Student: The target is the YCII-related domain-containing protein from Eisenbacteria bacterium.

Target sequence: MNGEGVPGIPSESGDPPPPWSMRTYVVSFLYRGAYHPADPAKAEELQRAHLAHISRLLRERKAIAVGPFLDDTDLRGFCIFDSESVEEVRAICLTDPGVRAGAFRVEVHPWYGPKGITFVPPRPPAESGISE

Starting minibinder: MSLSKEEKEKVEDAIEVASKYYPKVLTAEYDEETIKKKREAIKVLEKAVEKADDEDVPVYIYYIGILMAELRVLENR

Modelled complex:
Amino acid sequence: MNGEGVPGIPSESGDPPPPWSMRTYVVSFLYRGAYHPADPAKAEELQRAHLAHISRLLRERKAIAVGPFLDDTDLRGFCIFDSESVEEVRAICLTDPGVRAGAFRVEVHPWYGPKGITFVPPRPPAESGISE
Amino acid sequence: MSLSKEEKEKVEDAIEVASKYYPKVLTAEYDEETIKKKREAIKVLEKAVEKADDEDVPVYIYYIGILMAELRVLENR
Repeated sequence: MNGEGVPGIPSESGDPPPPWSMRTYVVSFLYRGAYHPADPAKAEELQRAHLAHISRLLRERKAIAVGPFLDDTDLRGFCIFDSESVEEVRAICLTDPGVRAGAFRVEVHPWYGPKGITFVPPRPPAESGISE
Repeated sequence: MSLSKEEKEKVEDAIEVASKYYPKVLTAEYDEETIKKKREAIKVLEKAVEKADDEDVPVYIYYIGILMAELRVLENR
């Protein structure tokens, strides 16, 4: 046994062999929607609820990577999900308070990328003397 | 090693500062005090990342990114 490759069925198309492999992810794109609350307090509360929704997806490891676009267009942000199911991800995105309120419109697409995509770099060692 | 109660309260305050981000709707201009508060929130979250449980780290990174993106947009106007 020479230890090369993954046991099982190799790729038929000449895809690269281990140590890395490809998979389907699902990516969502958030666009500006029609609802633009004029009341600053309502806008802030909706933003808070939207960010909390994204935070929950990250904590639950359903979202791999997420962030806002920096340019001034209707395309506001995107998210890479740890899922191969467009229908599953669309259902998740439709629970976003920003999407439910019409402040965002969402598109969901399958996306082919390497396994092991991560949002968080390795944690630095804990500093001595910081405790509680 | 986890965050103390006091550190968690500071994190919640920093998250609140991050949650008021929406430059497209309200204005691209913040006063100098507000910018300082957002920079302070970044520092609180960066420090918290060092000690946070693994499940919280990506959440804190996300809020840091929100704050930094906002400040970057403001600096480029």

Tutor: All the structures and outcomes we discuss are computed predictions, not laboratory measurements.

Student: What does the binder mutation p.Asp54Glu do in the first round?

Tutor: Predicted affinity is about the same, so the starting design remains our template, the best design so far. Asp54, in binder helix 4, forms a salt bridge with target Arg123. The longer glutamate gives that up and only grazes target Arg61, which suggests this bridge is dispensable.

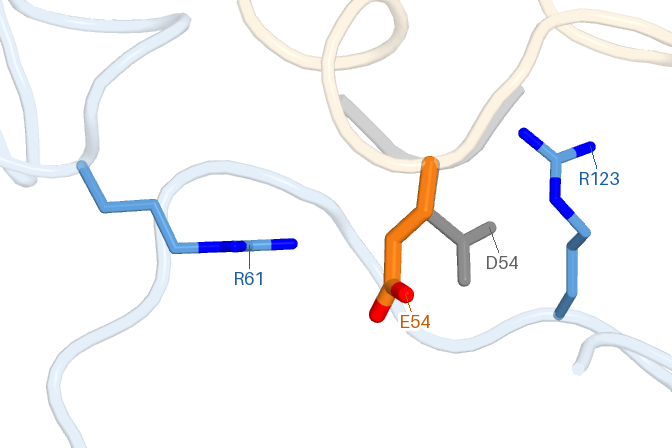
The p.Asp54Glu mutation, with the old side chain in gray, the new one in orange, and target Arg61 and Arg123 in blue. The close-ups each come from a single predicted structure, whose polar contacts are dashed; the description keeps to bonds found in a majority of the models.

Student: What about p.Lys20Gln + p.Val57Ile?

Tutor: The pair is predicted to be tolerated, without gain, and the template stays. Loop residue Lys20 rests against target Glu44, which glutamine hardly reaches. In helix 4, isoleucine preserves valine's hydrophobic contact with target Val120.

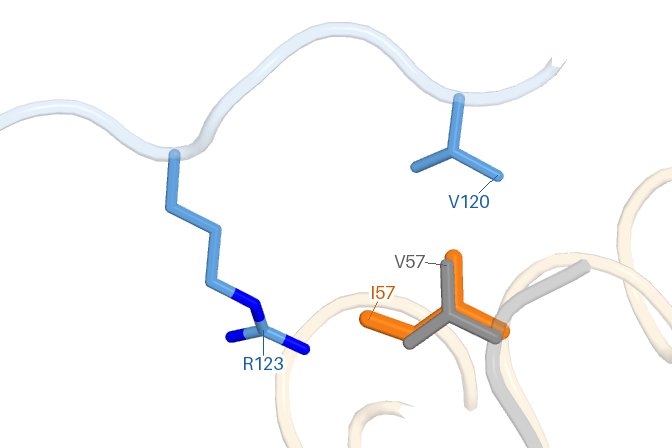
The p.Val57Ile mutation with target Val120 and Arg123.

Student: How does p.Tyr63Trp fare?

Tutor: It ranks far worse. Tyr63 in helix 4 lies against target Leu51 and hydrogen-bonds to target Ser55. Tryptophan makes both contacts too, but the binder shifts on the target, perhaps because the larger ring cannot fit the original arrangement.

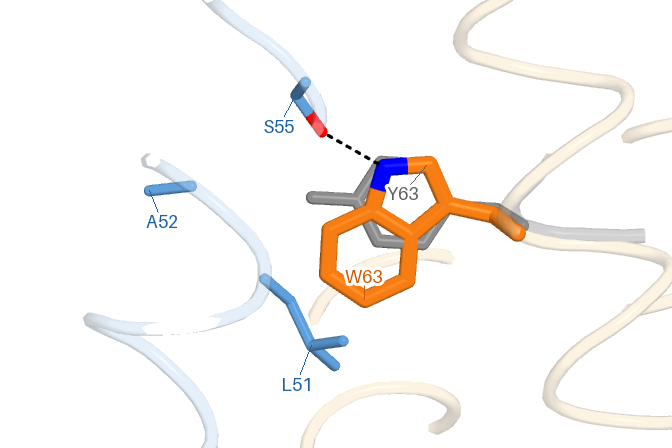
The p.Tyr63Trp mutation with target Leu51, Ala52 and Ser55.

Student: And p.Ala18Phe + p.Glu55Lys?

Tutor: Together they are expected to hurt. In helix 1, Ala18 just brushes target Leu51, whereas phenylalanine presses against it and target Gln47. Glu55 in helix 4 grazes target Arg59, and lysine adds only faint contacts with target Leu58 and Arg61. Binder Tyr22 and Pro23 gain contacts, while binder Ile66 loses target Leu51. The added packing brings no net benefit, and neither mutation can be blamed alone.

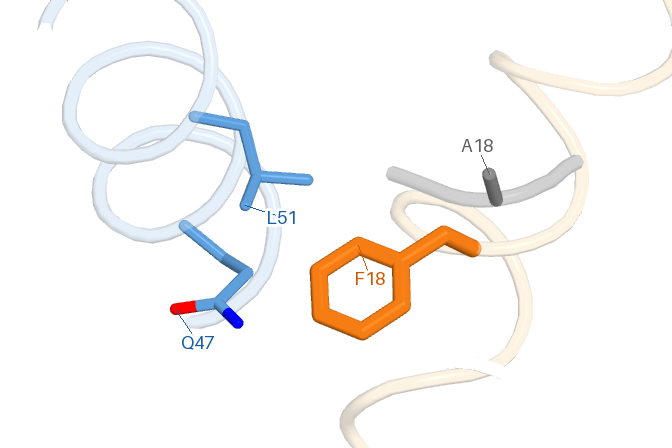
The p.Ala18Phe mutation with target Gln47 and Leu51.

Student: What happens with p.Glu16Ala?

Tutor: Predicted affinity is much lower. Glu16 in helix 1 forms a salt bridge with target Arg48, and with alanine the binder cannot be placed reliably. Losing the charge pair is a plausible cause, though there is no dependable structure to confirm it.

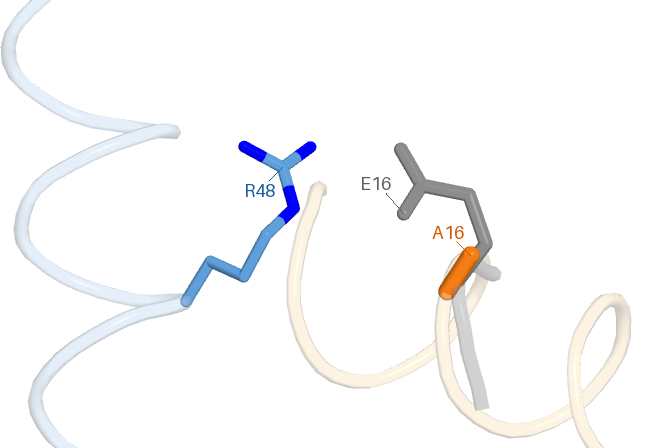
The p.Glu16Ala variant laid onto the template's pose, with target Arg48.

Student: What does p.Met1Gln do?

Tutor: It is predicted to be very damaging. Met1, at the binder's N-terminus, has no consistent contact with the target, yet the glutamine variant's binding mode is uncertain. The contacts do not explain this result.

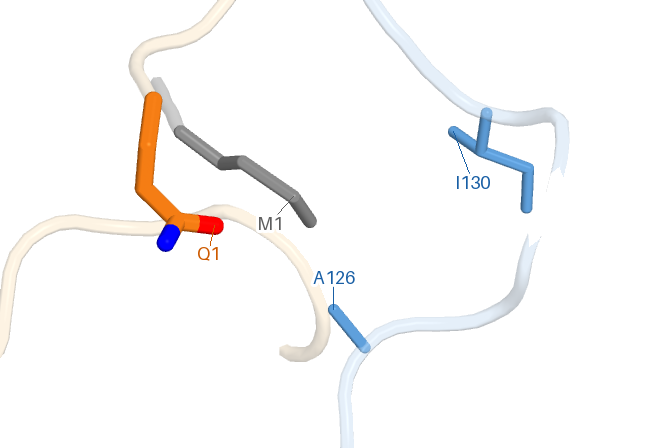
The p.Met1Gln variant laid onto the template's pose, with target Ala126 and Ile130.

Student: How about p.Ser19Trp + p.Val57Asp?

Tutor: This round ranks worse. Ser19 in helix 1 sits against target Arg48, and tryptophan extends to target Leu51 as well. Asp57 keeps valine's contact with target Val120 and adds a salt bridge to target Arg123. However, binder Glu16 and Asp54 lose their bridges to those two arginines. The new side chains may compete for partners already in use, but their effects cannot be separated.

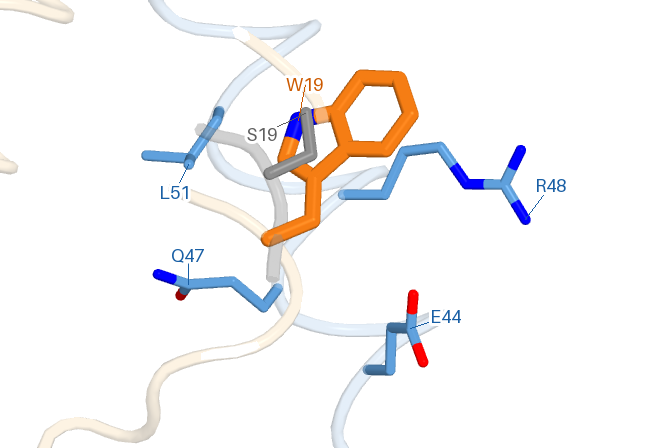
The p.Ser19Trp mutation with target Glu44, Gln47, Arg48 and Leu51.

Student: And p.Ser19Val + p.Ile66Thr?

Tutor: Predicted affinity is essentially unchanged, so the template stays. Val19 keeps the contact with target Arg48 and adds target Leu51. In helix 4, Ile66 touches target Leu51 and Pro68, while the smaller threonine retains only Leu51. The backbone of binder Glu50 also gains a hydrogen bond to target Arg123. These changes may offset each other, or each may matter little.

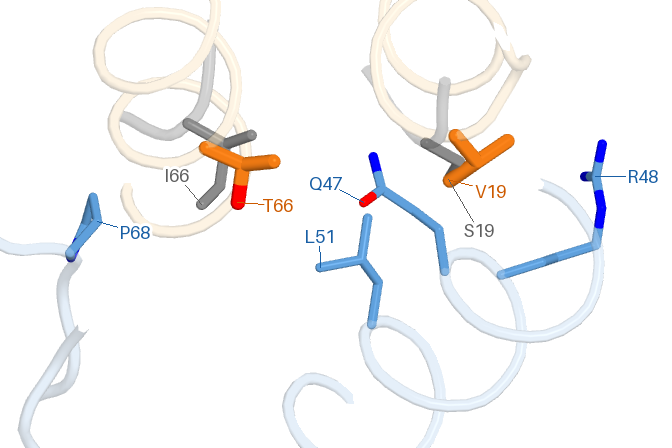
The p.Ser19Val + p.Ile66Thr mutations with target Gln47, Arg48, Leu51 and Pro68.

Student: What about p.Ser19Ala?

Tutor: It is predicted to boost binding, and this design becomes the template. Alanine lies against target Arg48 as serine does. Nearby, binder Tyr22 now meets target Gln47, and binder Pro23 meets target Pro40 and Glu44. A small, nonpolar residue that favors helices may let this stretch settle against the target's helix. The valine and tryptophan variants carry other mutations, so they give no clean comparison of size.

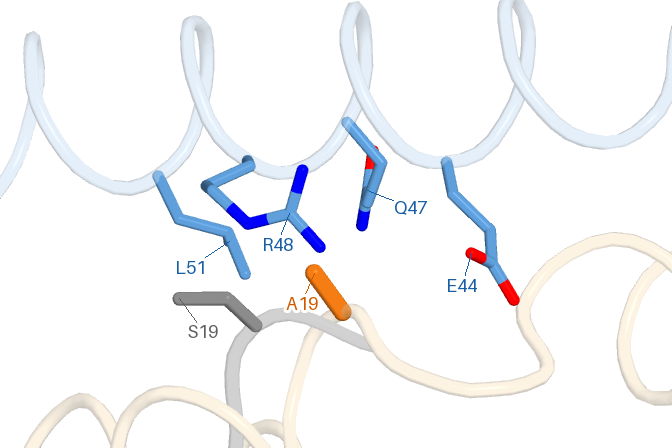
The p.Ser19Ala mutation with target Glu44, Gln47, Arg48 and Leu51.

Student: How does p.Tyr62Arg + p.Gly65Ala compare with that template?

Tutor: It ranks far worse. Tyr62 in helix 4 nestles among target Leu51, Ile54, Leu58 and Val66. Arginine reaches the same residues and hydrogen-bonds to the Leu51 backbone, but placing a charge in this hydrophobic patch is probably costly. Ala65 loses glycine's faint contact with target Pro68, and binder Ala19, Tyr22 and Pro23 lose packing too. Either mutation could contribute.

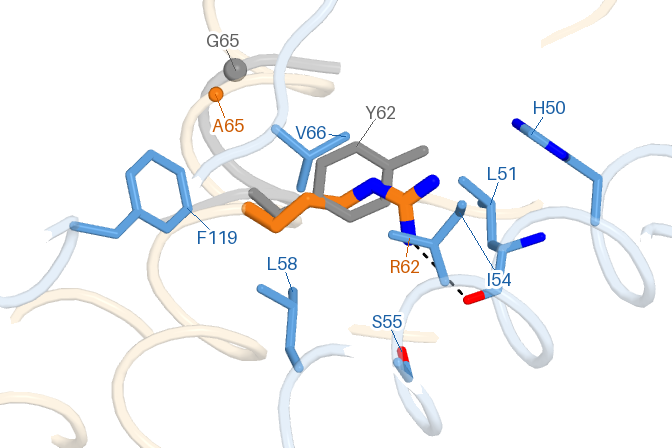
The p.Tyr62Arg + p.Gly65Ala mutations with target residues including Leu51, Ile54, Leu58 and Val66.

Student: What does p.Glu50Ala do?

Tutor: It is predicted to be tolerated but no better, so the template is unchanged. Glu50 in helix 3 has no stable partner on the target, and alanine only skims target Arg123, so little changes at the interface.

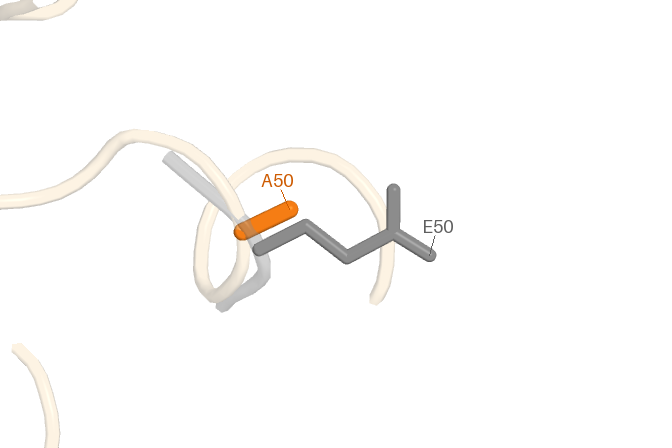
The p.Glu50Ala mutation, with no target residue close enough to be drawn.

Student: And p.Ala52Phe?

Tutor: That is expected to hurt badly. Binder Ala52 sits in a loop, its backbone hydrogen-bonded to target Arg123. Phenylalanine instead leans on target Pro121 and Pro124, and Arg123 also loses a hydrogen bond to the backbone of binder Val49 and its bridge to binder Asp54. The bulky ring seems to disrupt the whole network around that arginine.

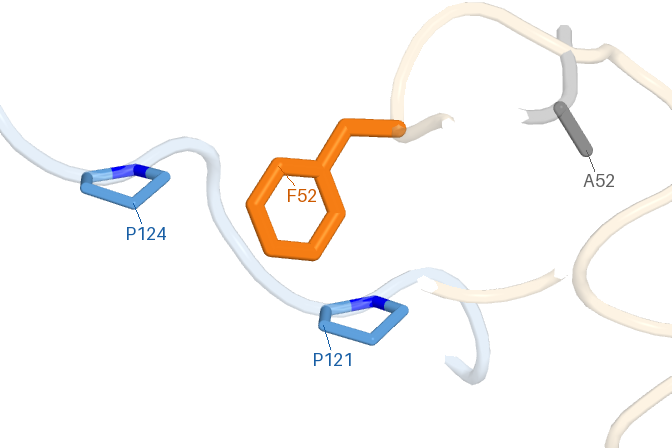
The p.Ala52Phe mutation with target Pro121 and Pro124, the old binder laid onto the new pose.

Student: How does p.Ile66Arg fare?

Tutor: Predicted affinity is lower. Arginine keeps isoleucine's contact with target Pro68 but loses target Leu51, and the backbone bond from binder Val49 to target Arg123 disappears. A long, charged side chain probably suits this nonpolar spot poorly, whereas the compact threonine seen earlier still reaches Leu51.

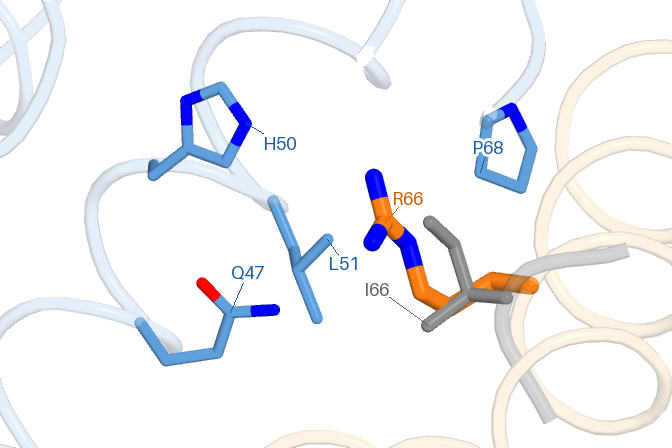
The p.Ile66Arg mutation with target Gln47, His50, Leu51 and Pro68.

Student: What about p.Ile61Gly?

Tutor: It is predicted to diminish binding. Ile61 lies against target Phe119 and Pro121, and glycine has no side chain to replace those contacts. Binder Pro58 also parts from target Leu58. Lost hydrophobic packing is the likely cause, and glycine may loosen helix 4 as well.

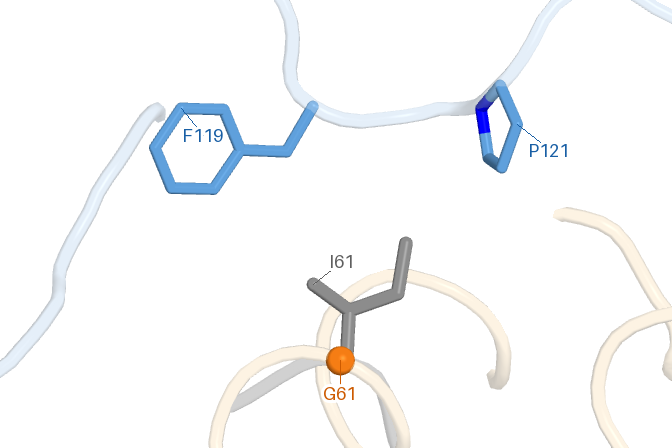
The p.Ile61Gly mutation with target Phe119 and Pro121.

Student: What happens with p.Tyr21Ala + p.Tyr62Ser?

Tutor: The pair is predicted to be highly damaging. Binder loop position 21 makes no lasting target contact with either residue. Ser62 loses target Leu51 and scarcely reaches target Ile54, Leu58 and Val66. Binder Tyr22 and Pro23 lose contacts, although binder Met68 gains one with target Leu70. Uncovering the hydrophobic patch is a likely explanation, but removing Tyr21 could also affect the binder's fold.

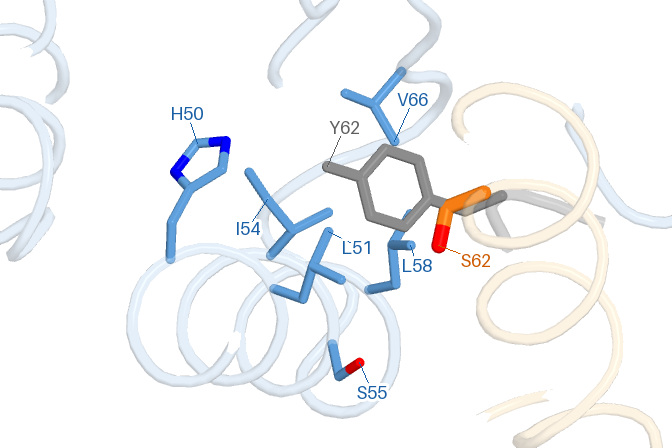
The p.Tyr62Ser mutation with target residues including Leu51, Ile54, Leu58 and Val66.

Student: And p.Pro23Glu?

Tutor: This ranks far worse. Pro23 in helix 2 rests on target Pro40 and Glu44, while the glutamate variant has no trustworthy placement. Repulsion from target Glu44 or the loss of proline's rigidity could be responsible.

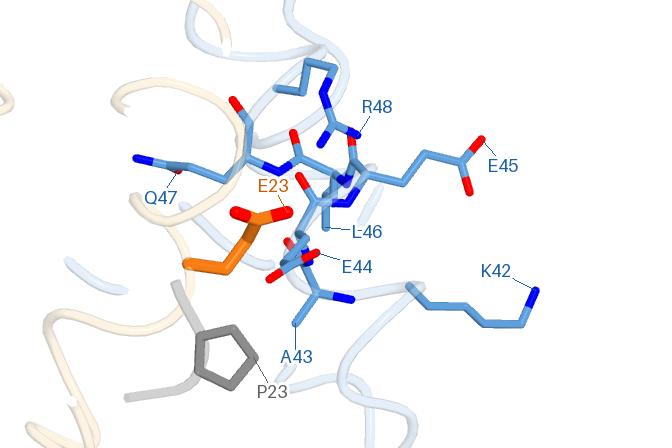
The p.Pro23Glu variant laid onto the template's pose, with target residues Lys42 through Arg48.

Student: How about p.Glu50Ala + p.Ala69Gln?

Tutor: Predicted affinity is higher, and both mutations enter the template. Ala50 again just skims target Arg123, where glutamate has no stable contact. In helix 4, Gln69 keeps alanine's packing against target Pro68 and adds hydrogen bonds to the backbone of target Phe69 and Arg76. Elsewhere, binder Tyr63 trades its hydrogen bond with target Ser55 for packing, binder Val59 leaves that serine, and binder Pro23 leaves target Glu44.

Since p.Glu50Ala alone is neutral on the same template, Gln69 probably supplies the gain. Its amide can reach polar backbone groups that alanine's methyl cannot bond with.

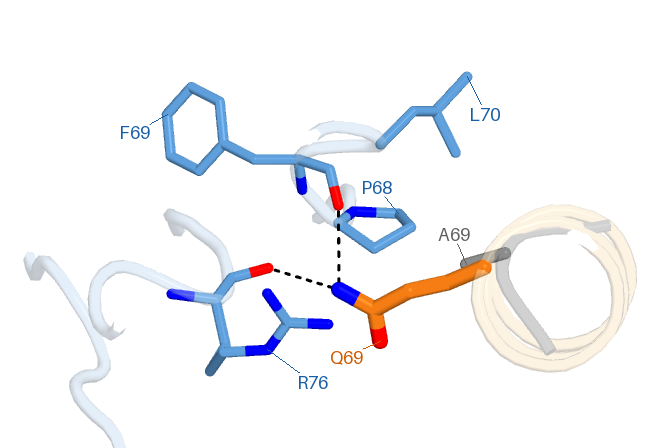
The p.Ala69Gln mutation with target Pro68, Phe69, Leu70 and Arg76.

Student: What does p.Asp54Glu do on this template?

Tutor: It ranks about level, and Asp54 stays. The salt bridge to target Arg123 is lost again, with glutamate now brushing target Val120. In both backgrounds, that bridge appears to contribute little by itself.

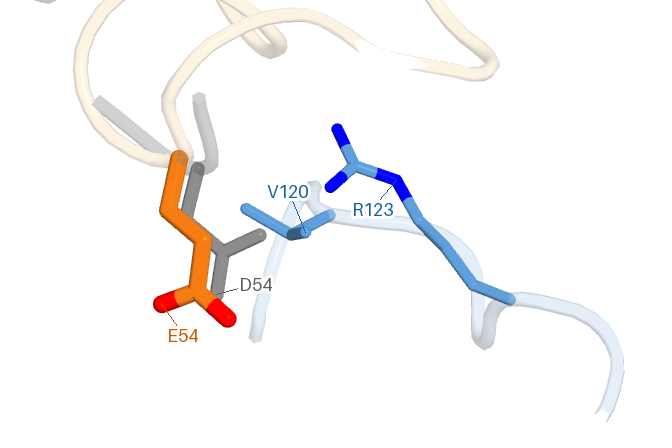
The p.Asp54Glu mutation with target Val120 and Arg123.

Student: And p.Glu16Asp?

Tutor: It is predicted to be tolerated, with no advantage, so the template keeps Glu16. The shorter aspartate preserves the salt bridge to target Arg48 and avoids glutamate's close approach to the like-charged target Glu44. Taken with the alanine result, this suggests that charge matters more than length here.

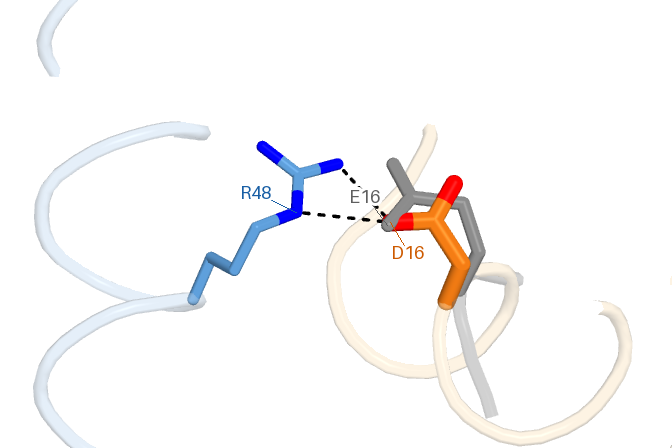
The p.Glu16Asp mutation with target Arg48.

Student: Which design is best overall?

Tutor: The one carrying p.Ser19Ala + p.Glu50Ala + p.Ala69Gln. It ranks far better than the start, and its interface is predicted with confidence.

Final sequence: MSLSKEEKEKVEDAIEVAAKYYPKVLTAEYDEETIKKKREAIKVLEKAVAKADDEDVPVYIYYIGILMQELRVLENR

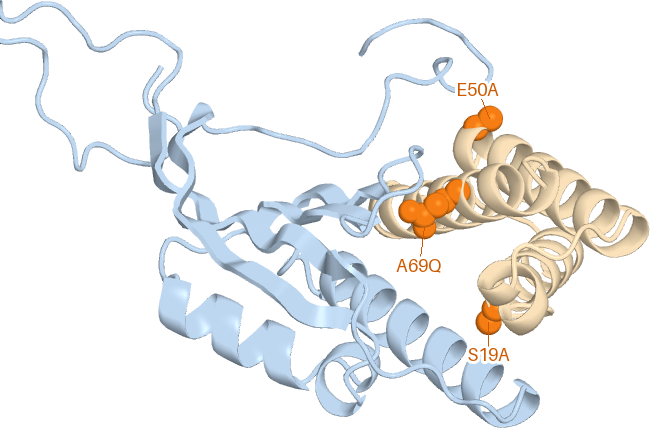
The whole final complex, with the target in pale blue, the binder in pale orange, and side chains that differ from the start as orange spheres.

Student: So what does this target want from a binder?

Tutor: The predictions favor a largely hydrophobic face on helix 4. Binder Tyr62 covers target Leu51, Ile54, Leu58 and Val66, binder Ile61 meets target Phe119, and Tyr63 and a compact, uncharged residue at binder position 66 rest on target Leu51. Further along, they favor glutamine at binder position 69 to hydrogen-bond with the target's backbone.

Along the target's helix, they favor an acidic residue at binder position 16 for target Arg48, with alanine at 19 and proline at 23. Alanine at binder position 52 suits the loop whose backbone holds target Arg123, while binder positions 50 and 54 allow some variation.

The predictions argue against extra bulk at binder positions 52 and 63, removing the charge at 16 or the side chain at 61, and placing glutamate at 23 or arginine at 66. Charged or small polar replacements for Tyr62 also look unfavorable, though that evidence comes from paired mutations. They also favor Met1 over glutamine, for reasons the contacts do not reveal.